# Mutating a nanobody against a DUF192 protein

The target is a DUF192 domain-containing protein from Myxococcia.

Target sequence: MRWIVLAGSLVFASCRSSSAPVEPGAPARSVAPARVTPPARTGPSVRVLRQSGAPVDISVEVVREPRTRERGLMFRRDMDEDHGMIFVFPRPDHQVFWMHNTILPLDMIFIRADRTILGIVKNATPETDDPREVPGDSLYVLEVNGGFSDRHHLSAGDRVEFTDIPPASE

Starting nanobody sequence: QVQLVESGGGLVQAGGSLRLSCAASGSIFSSLVMGWYRQAPGKQRDFLAVIKSDGSTNYADSVKGRFTISRDNAKNTAYLQMNSLKVEDTAVYYCAAWKPSRFAHPYWGQGTQVTVSS

Co-folded model of the target and the binder:
């Protein structure tokens, strides 16, 4: 499914297999191959430049079409801490969101066209029909797990950087 | 395209009651989520109540027990019954409608003024 994108799936680690296996029965040397980490992220991501502390990197699914924006994270049962969804709109506007059919608690991070955080709706309660909004216009909305913004000290005014996030199709 | 028209606003004494109506035209009313909001001068628009197509409702804490949202699908109309009104309830009241989704542009009415005098 399109929802099973794992961060860093490509492996480039230079393995130094410098020792040949010894004769049968001899204990293998403790030369461990280089620990293979998932490769650098090649998919869409958002980096938040915090007022203090290191930047925060978030892998994202990108929704840039009307049908996918309407669906959003509906029915999603879990989501990795460093994963989210970015909604991309064709023009800045006062965006309003709802937790319709949404089981995960979410933080909704509203982002201006100039790529600064306009405001954050924190810990939106699952399956509630309260409108979720902040004053002002946004071109993007980033959804992450509920409580993420507090755990990672994100705030209005923080800048964001996008990697591989195309503009809205419509 | 859905068009929404609010009516029933006006001047009312504190402790009184008022019933707002929101008539919808154009789209399939019975499939929409209907809501009521209000906005006082210089303040953000506040959510008040919502009623889904299956009749289930949700209310803001500030109005729970005093306000009742309802709908009549045969008349394409949503209602807000407001009881025990307070001066703090003075605002422009807006009807809203949307398809159930994570994001949709709501259709908004033009608003109706409610003024509660002491």
């Amino acid at each position: 499914m399109r929802w099973i994108v794992l961060a860093g799936s490509l492996v480039f680690a230079s393995c130094r297999s410098s020792s040949a296996p010894v004769e049968p029965g001899a204990p293998a040397r403790s030369v461990a191959p280089a620990r293979v980490t998932p490769p650098a992220r090649t998919g869409p991501s958002v980096r938040v430049l915090r007022q203090s502390g290191a930047p925060v990197d978030i892998s994202v699914e990108v929704v840039r079409e009307p049908r996918t924006r309407e669906r959003g994270l509906m029915f999603r049962r879990d989501m990795d801490e460093d994963h989210g969804m970015i909604f991309v709109f064709p023009r800045p506007d006062h965006q309003v969101f709802w937790m319709h059919n949404t089981i995960l608690p979410l933080d909704m991070i509203f982002i201006r066209a100039d790529r600064t955080i306009l405001g954050i709706v924190k810990n939106a309660t699952p399956e509630t029909d309260d409108p979720r909004e902040v004053p002002g216009d946004s071109l993007y909305v980033l959804e992450v797990n509920g409580g993420f913004s507090d755990r990672h000290h994100l705030s209005a005014g923080d800048r964001v950087e996008f990697t591989d996030i195309p503009p809205a199709s419509e | 395209q859905v068009q929404l028209v609010e009516s029933g606003g006006g001047l009312v004494q504190a402790g009184g009651s008022l019933r707002l109506s929101c008539a919808a035209s154009g789209s399939i009313f019975s499939s929409l989520v209907m809501g009521w909001y209000r906005q006082a001068p210089g303040k953000q628009r506040d959510f008040l109540a919502v009623i889904k197509s299956d009749g289930s409702t949700n209310y803001a804490d500030s109005v729970k027990g005093r306000f009742t949202i309802s709908r009549d699908n045969a008349k394409n109309t949503a209602y807000l019954q407001m009881n025990s009104l307070k001066v703090e309830d003075t605002a422009v009241y807006y009807c809203a409608a949307w398809k159930p989704s994570r994001f949709a542009h709501p259709y908004w009415g033009q608003g109706t003024q409610v003024t509660v005098s002491s």

Every structure and binding outcome here is a computed prediction, with no experiment behind it.

## Candidate 1: R102W

R102 sits in the nanobody's CDR3 loop. It forms a salt bridge with target E143, hydrogen-bonds to target T102 and the backbone of target W98, and rests against target R71, G72 and M74. Its own backbone pairs with those of target E70 and W98. The first mutation puts tryptophan in its place.

The model predicts greatly impaired binding for R102W, so the starting design remains the incumbent, the best so far.

No reliable bound arrangement emerges. Tryptophan offers plenty of surface, but it probably cannot replace a flexible, positively charged side chain that reaches several polar partners.

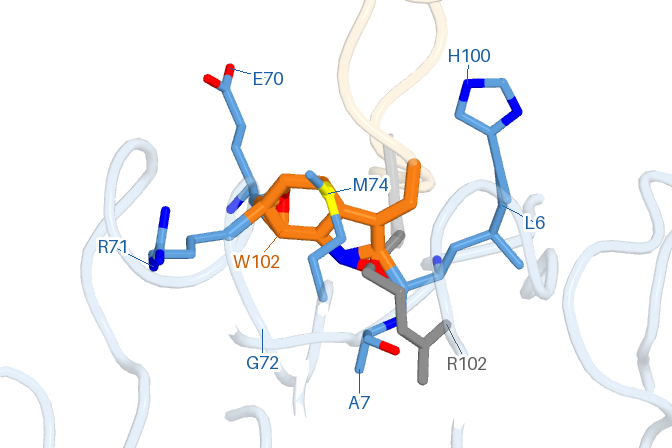
R102W near target E70, R71, G72 and M74, with the old side chain in gray, the new one in orange and target residues in blue. These views use one predicted model apiece and draw its polar contacts as dashes; the description keeps to bonds found in a majority of the models.

## Candidate 2: K52L

In CDR2, binder K52 lies against target D129 and forms a salt bridge with it. Leucine keeps a hydrocarbon chain and drops the charge.

As far as predicted binding goes, K52L is detrimental, and lysine stays.

The model cannot place this nanobody with confidence. A likely reason is that the target's acidic D129 loses its charge partner.

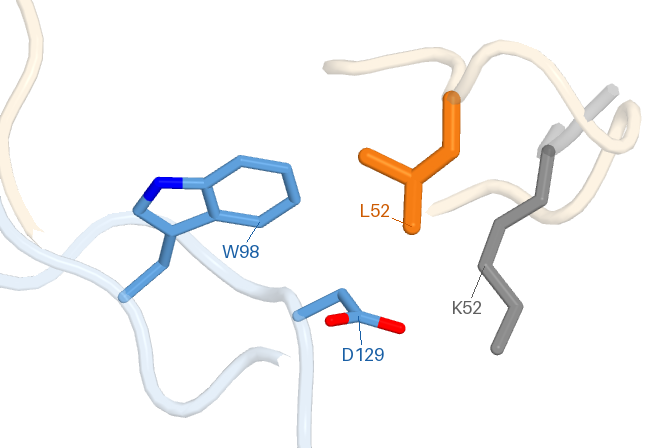
K52L beside target W98 and D129.

## Candidate 3: S101D and F103D

Two CDR3 residues become aspartate. Binder S101 touches target E70, while binder F103 nestles against target F89, Q95 and F97.

Modelled target engagement is reduced relative to the incumbent, and neither mutation is kept.

The resulting pose is uncertain. Aspartate at 101 could repel target E70, and at 103 it would put a charge among aromatic rings. Either could be costly, and this pair does not separate them.

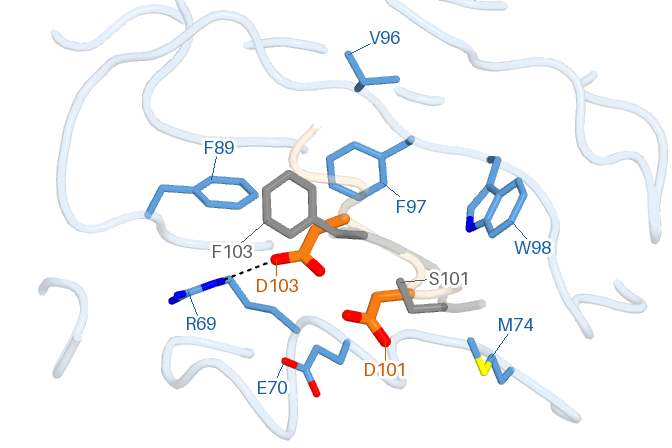
S101D and F103D with target E70, M74, F89 and F97.

## Candidate 4: R102L

Leucine replaces binder R102, the arginine that links target E143, T102 and the W98 backbone.

For R102L, the model returns much poorer binding. The incumbent stands.

There is no dependable pose to inspect. Leucine can mimic arginine's greasy stem, but it is shorter and has no polar tip, which suggests that the stem alone is insufficient.

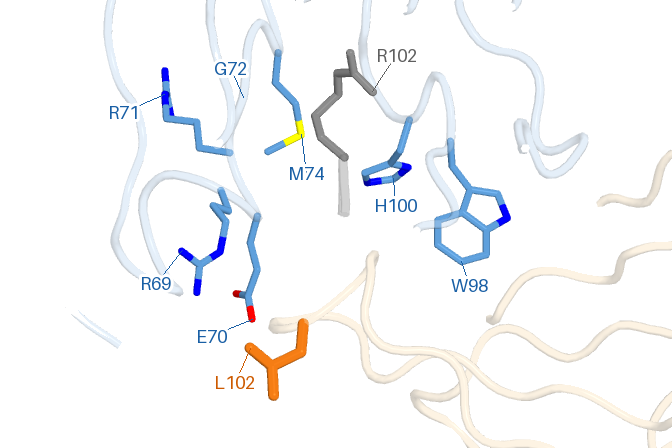
R102L laid onto the earlier design's pose, near target E70, R71, M74 and W98.

## Candidate 5: R102Y

This candidate trades binder R102, with its hydrogen bonds and its salt bridge to target E143, for tyrosine.

Where binding is concerned, R102Y is predicted to be harmful, and it is set aside.

The model again settles on no clear complex. Tyrosine's hydroxyl can donate a hydrogen bond, but a neutral ring seems a poor substitute for arginine's charged group of donors.

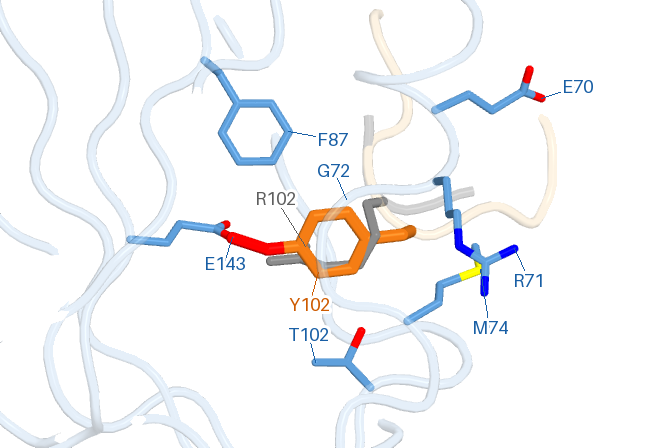
R102Y among target M74, F87, T102 and E143.

## Candidate 6: R102F

Phenylalanine goes in at binder position 102, where arginine runs past target G72 and M74 to reach E143.

Predicted engagement with R102F falls below that of the incumbent, which is retained.

Its placement is too uncertain for contacts to be read. An aromatic ring can pack well against methionine, but any such gain apparently fails to repay the lost polar bonds.

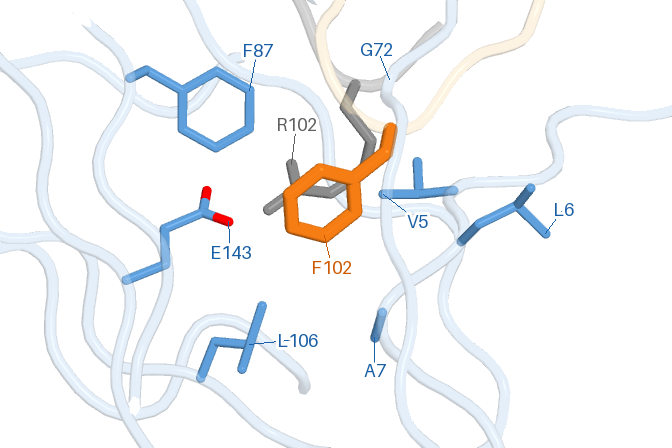
R102F with target G72, F87, L106 and E143.

## Candidate 7: R102E and A104L

Glutamate reverses the charge of binder R102, the partner of target E143. Further along CDR3, leucine replaces A104, which only grazes target V96 and W98.

The computed result for the pair is severely impaired binding, and both mutations are dropped.

No convincing complex forms in the model. Repulsion from target E143 is a plausible cause. Since losing arginine is already costly in other candidates, this says little about A104L itself.

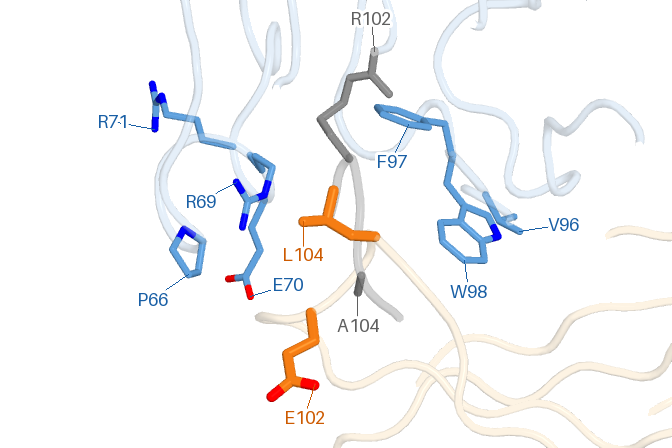
R102E and A104L overlaid on the earlier design's pose, with target E70, R71, V96 and W98.

## Candidate 8: R102V

Valine, short and branched, takes the place of binder R102 and its long reach to target T102 and E143.

In terms of expected binding, R102V is unfavorable. The starting design carries on.

The model gives no trustworthy pose. Valine presumably leaves arginine's polar partners unsatisfied, though nothing in the contacts explains why it costs less than leucine.

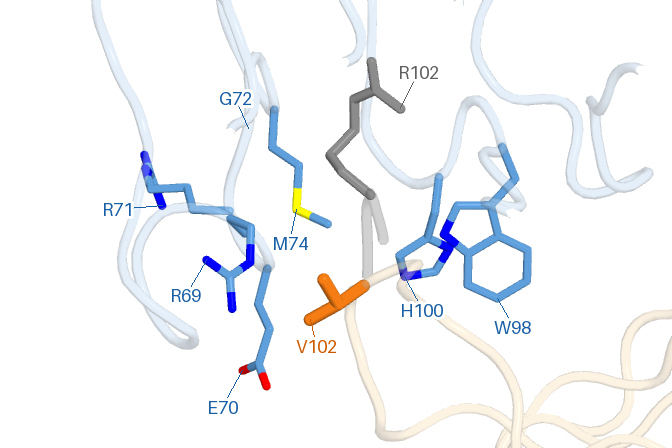
R102V near target E70, G72, M74 and W98.

## Candidate 9: F103V

Binder F103, which leans on target F89, Q95 and F97, becomes a smaller but still hydrophobic valine.

With F103V, predicted target engagement is comparable to the incumbent's, so phenylalanine stays.

V103 still touches target F89 and F97, and exchanges Q95 for F87. This aromatic patch appears to accept a nonpolar side chain without demanding a ring.

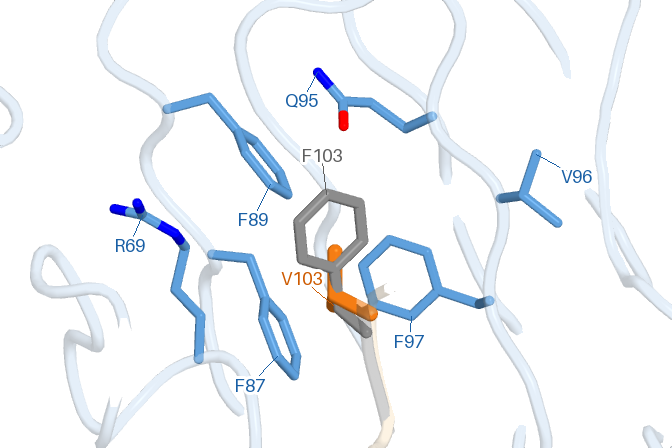
F103V beside target F87, F89, Q95 and F97.

## Candidate 10: T57A

Binder T57 lies in CDR2 and makes no lasting contact with the target. Alanine trims it to a methyl group.

The model predicts improved binding for T57A, and this candidate becomes the incumbent.

A57 makes no lasting contact either, and the binder's framework residue Y37 loses its packing against target P131. The contacts do not explain the gain, although an indirect effect on the shape of CDR2 is possible.

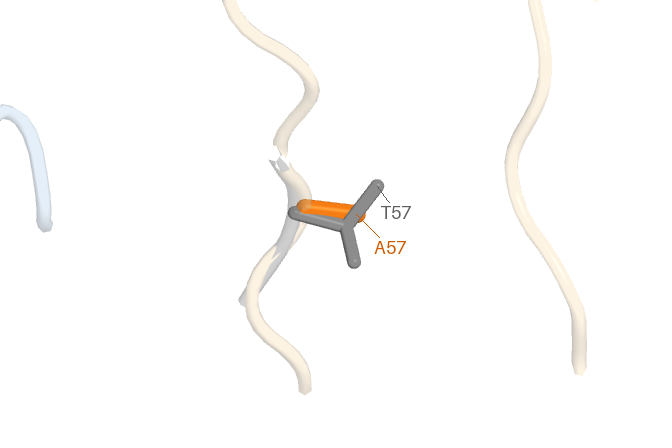
T57A with the old binder laid onto the new pose and no target residue near enough to draw.

## Candidate 11: S101T

With A57 in place, binder S101, which rests on target E70, becomes threonine. This keeps the hydroxyl and adds a methyl group.

As far as modelled binding goes, S101T is neutral, and the incumbent is unchanged.

T101 still touches target E70, while binder P100 gains a backbone hydrogen bond to target H100. The methyl seems to fit, but the added bond brings no clear advantage.

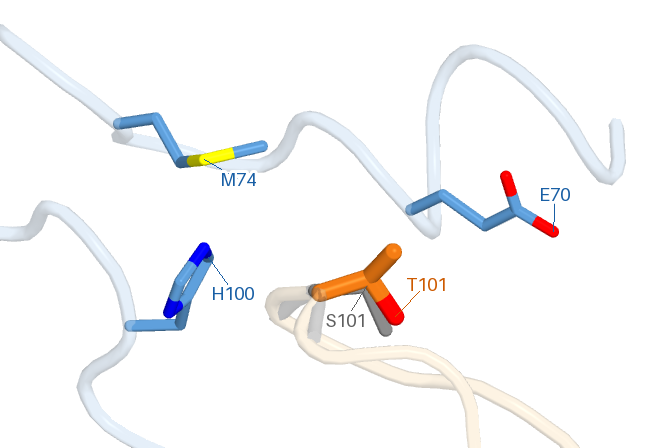
S101T with target E70, M74 and H100.

## Candidate 12: R102V

Valine now replaces R102 in the A57 design. Here the binder's arginine has all its earlier partners and also packs against target E70.

The model reports sharply impaired binding for R102V, and arginine is kept.

As in candidate 8, the pose is unresolved. The CDR2 mutation does not appear to relieve the dependence on arginine's polar bonds.

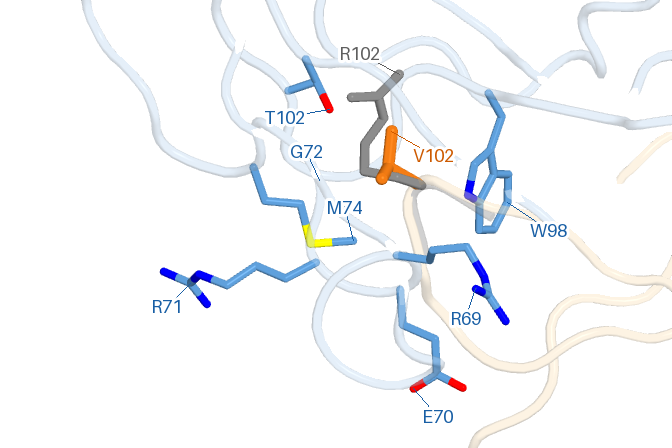
R102V near target E70, M74, W98 and T102.

## Candidate 13: R102I

Isoleucine substitutes for binder R102, which lies along target E70 to G72 and pairs with E143.

For predicted binding, R102I is highly detrimental. The A57 design remains the incumbent.

The model finds no secure placement. Isoleucine is a little larger than valine, but probably shares its problem of having no charge or side-chain hydrogen bond donor.

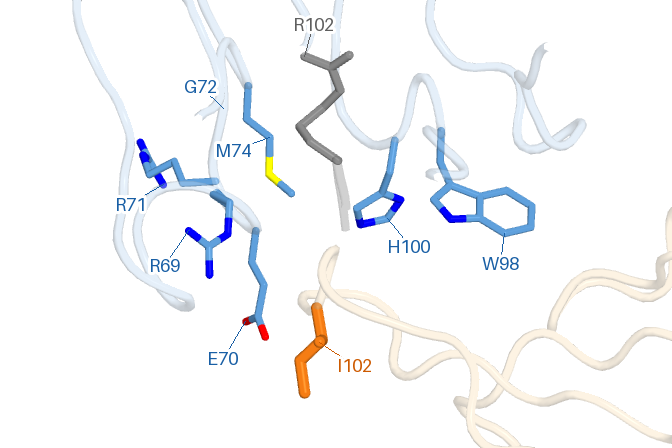
R102I superimposed on the earlier design's pose, beside target E70, R71, G72 and M74.

## Candidate 14: P100I and R102Y

Binder P100, a CDR3 residue resting on target H100, becomes isoleucine. Alongside it, tyrosine replaces binder R102, the partner of target T102 and E143.

Computed engagement drops far below the incumbent's, and neither mutation goes forward.

The bound geometry is unreliable. R102Y alone is already unfavorable in the starting design, and removing proline may also loosen the loop, but P100I's share cannot be isolated.

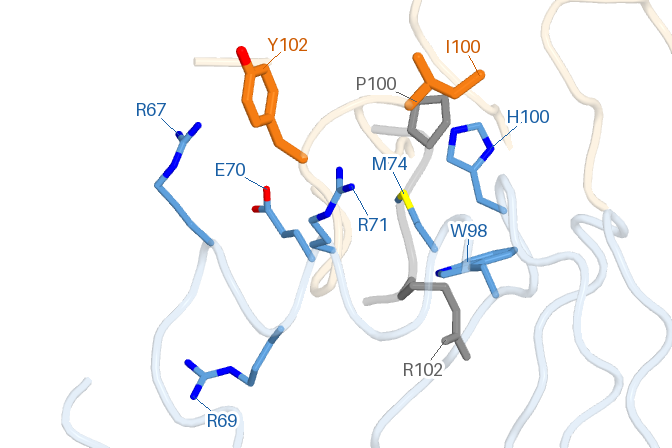
P100I and R102Y laid onto the earlier design's pose, with target E70, M74, W98 and H100.

## Candidate 15: A104I

In the incumbent, binder A104 has no persistent contact with the target. Isoleucine gives this CDR3 position a larger, branched hydrophobic side chain.

The prediction for A104I is greatly improved binding. The new incumbent carries T57A and A104I.

I104 packs against target V96, W98 and P131, and its backbone hydrogen-bonds to that of V96. It likely fills a nonpolar space that alanine leaves open, and its preference for an extended backbone may help the pairing. Leucine might do something similar, but in candidate 7 any benefit could be masked by R102E.

The wider interface shifts too. Binder V33 and K52 now touch target W98, and K52 hydrogen-bonds to target H100. Meanwhile, binder K52 stops packing against target D129, binder N58 loses its hydrogen bond to target D130, and binder P100 no longer rests on target H100.

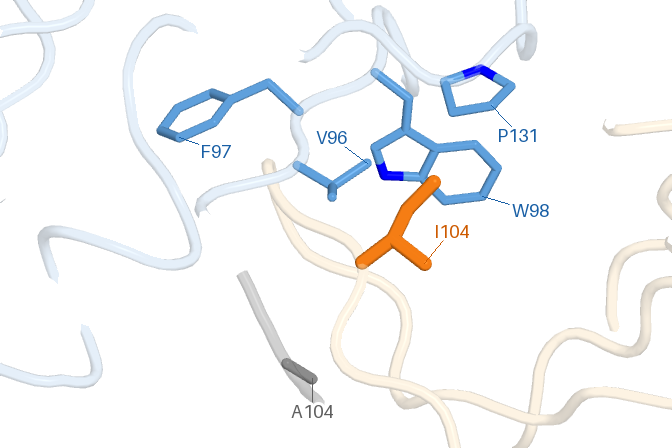
A104I with target V96, F97, W98 and P131, the old binder laid onto the new pose.

## Candidate 16: N58S and S101T

Binder N58 in CDR2, which now touches and hydrogen-bonds to target D129, becomes serine. Binder S101, which touches target E70 and makes a backbone hydrogen bond to target W98, becomes threonine.

As far as predicted binding goes, the pair is strongly beneficial, and both mutations join the incumbent.

S58 and T101 keep their predecessors' contacts. The additions lie elsewhere: binder Y37, P100 and F103 pack against target P131, H100 and F87, respectively. A shorter side chain at 58 and a more constrained one at 101 may let the nanobody seat more snugly. S101T alone is neutral in candidate 11, but that design lacks I104, so neither mutation can take sole credit.

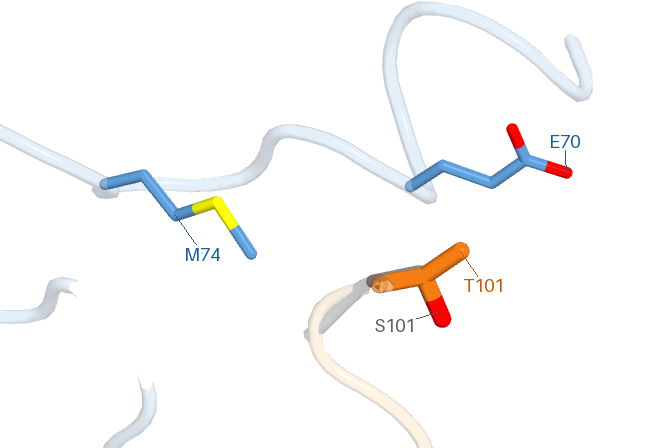
S101T beside target E70 and M74.

## The final design

The best design overall is candidate 16, which carries T57A, N58S, S101T and A104I. Its interface is modelled with confidence, and it is predicted to bind far better than the starting nanobody.

Final sequence: QVQLVESGGGLVQAGGSLRLSCAASGSIFSSLVMGWYRQAPGKQRDFLAVIKSDGSASYADSVKGRFTISRDNAKNTAYLQMNSLKVEDTAVYYCAAWKPTRFIHPYWGQGTQVTVSS

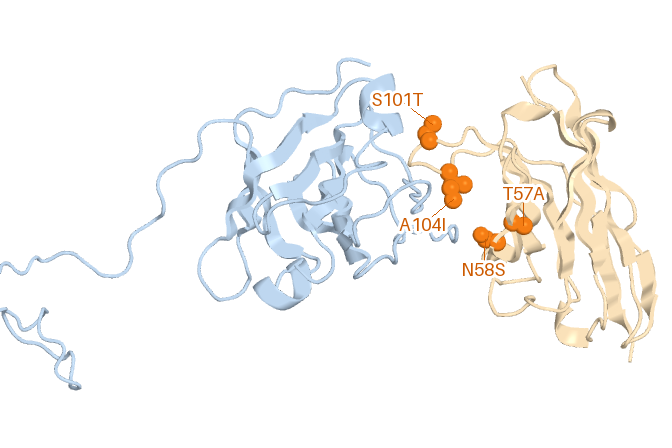
The whole final complex, with the target in pale blue, the binder in pale orange and side chains that differ from the start as orange spheres.

## What this target wants from a binder

Above all, the predictions favor arginine at binder position 102, where a long, positive side chain reaches target E143, T102 and the W98 backbone. Every replacement tried fares worse.

Next to it, they favor hydrophobic side chains. Phenylalanine or valine at 103 suits target F87, F89 and F97. Isoleucine at 104 covers target V96, W98 and P131, and gives the largest predicted gain of any single mutation.

Around target D129, the favored chemistry is polar, with lysine at binder 52 for the salt bridge and a hydrogen bond partner at 58. Serine at 58 is favored in combination with threonine at 101, which lies against target E70. Alanine at 57 helps for reasons the contacts leave open. In the final model, binder V33 and W98 also pack against target W98, binder Y37 and F47 meet target P131, and binder K99 pairs with target E70, though no candidate tests these positions.

The predictions argue against trading the binder's positive charges at 52 or 102 for hydrophobic bulk. They also caution against acidic residues at binder positions 101 to 103, although that evidence comes only from paired mutations.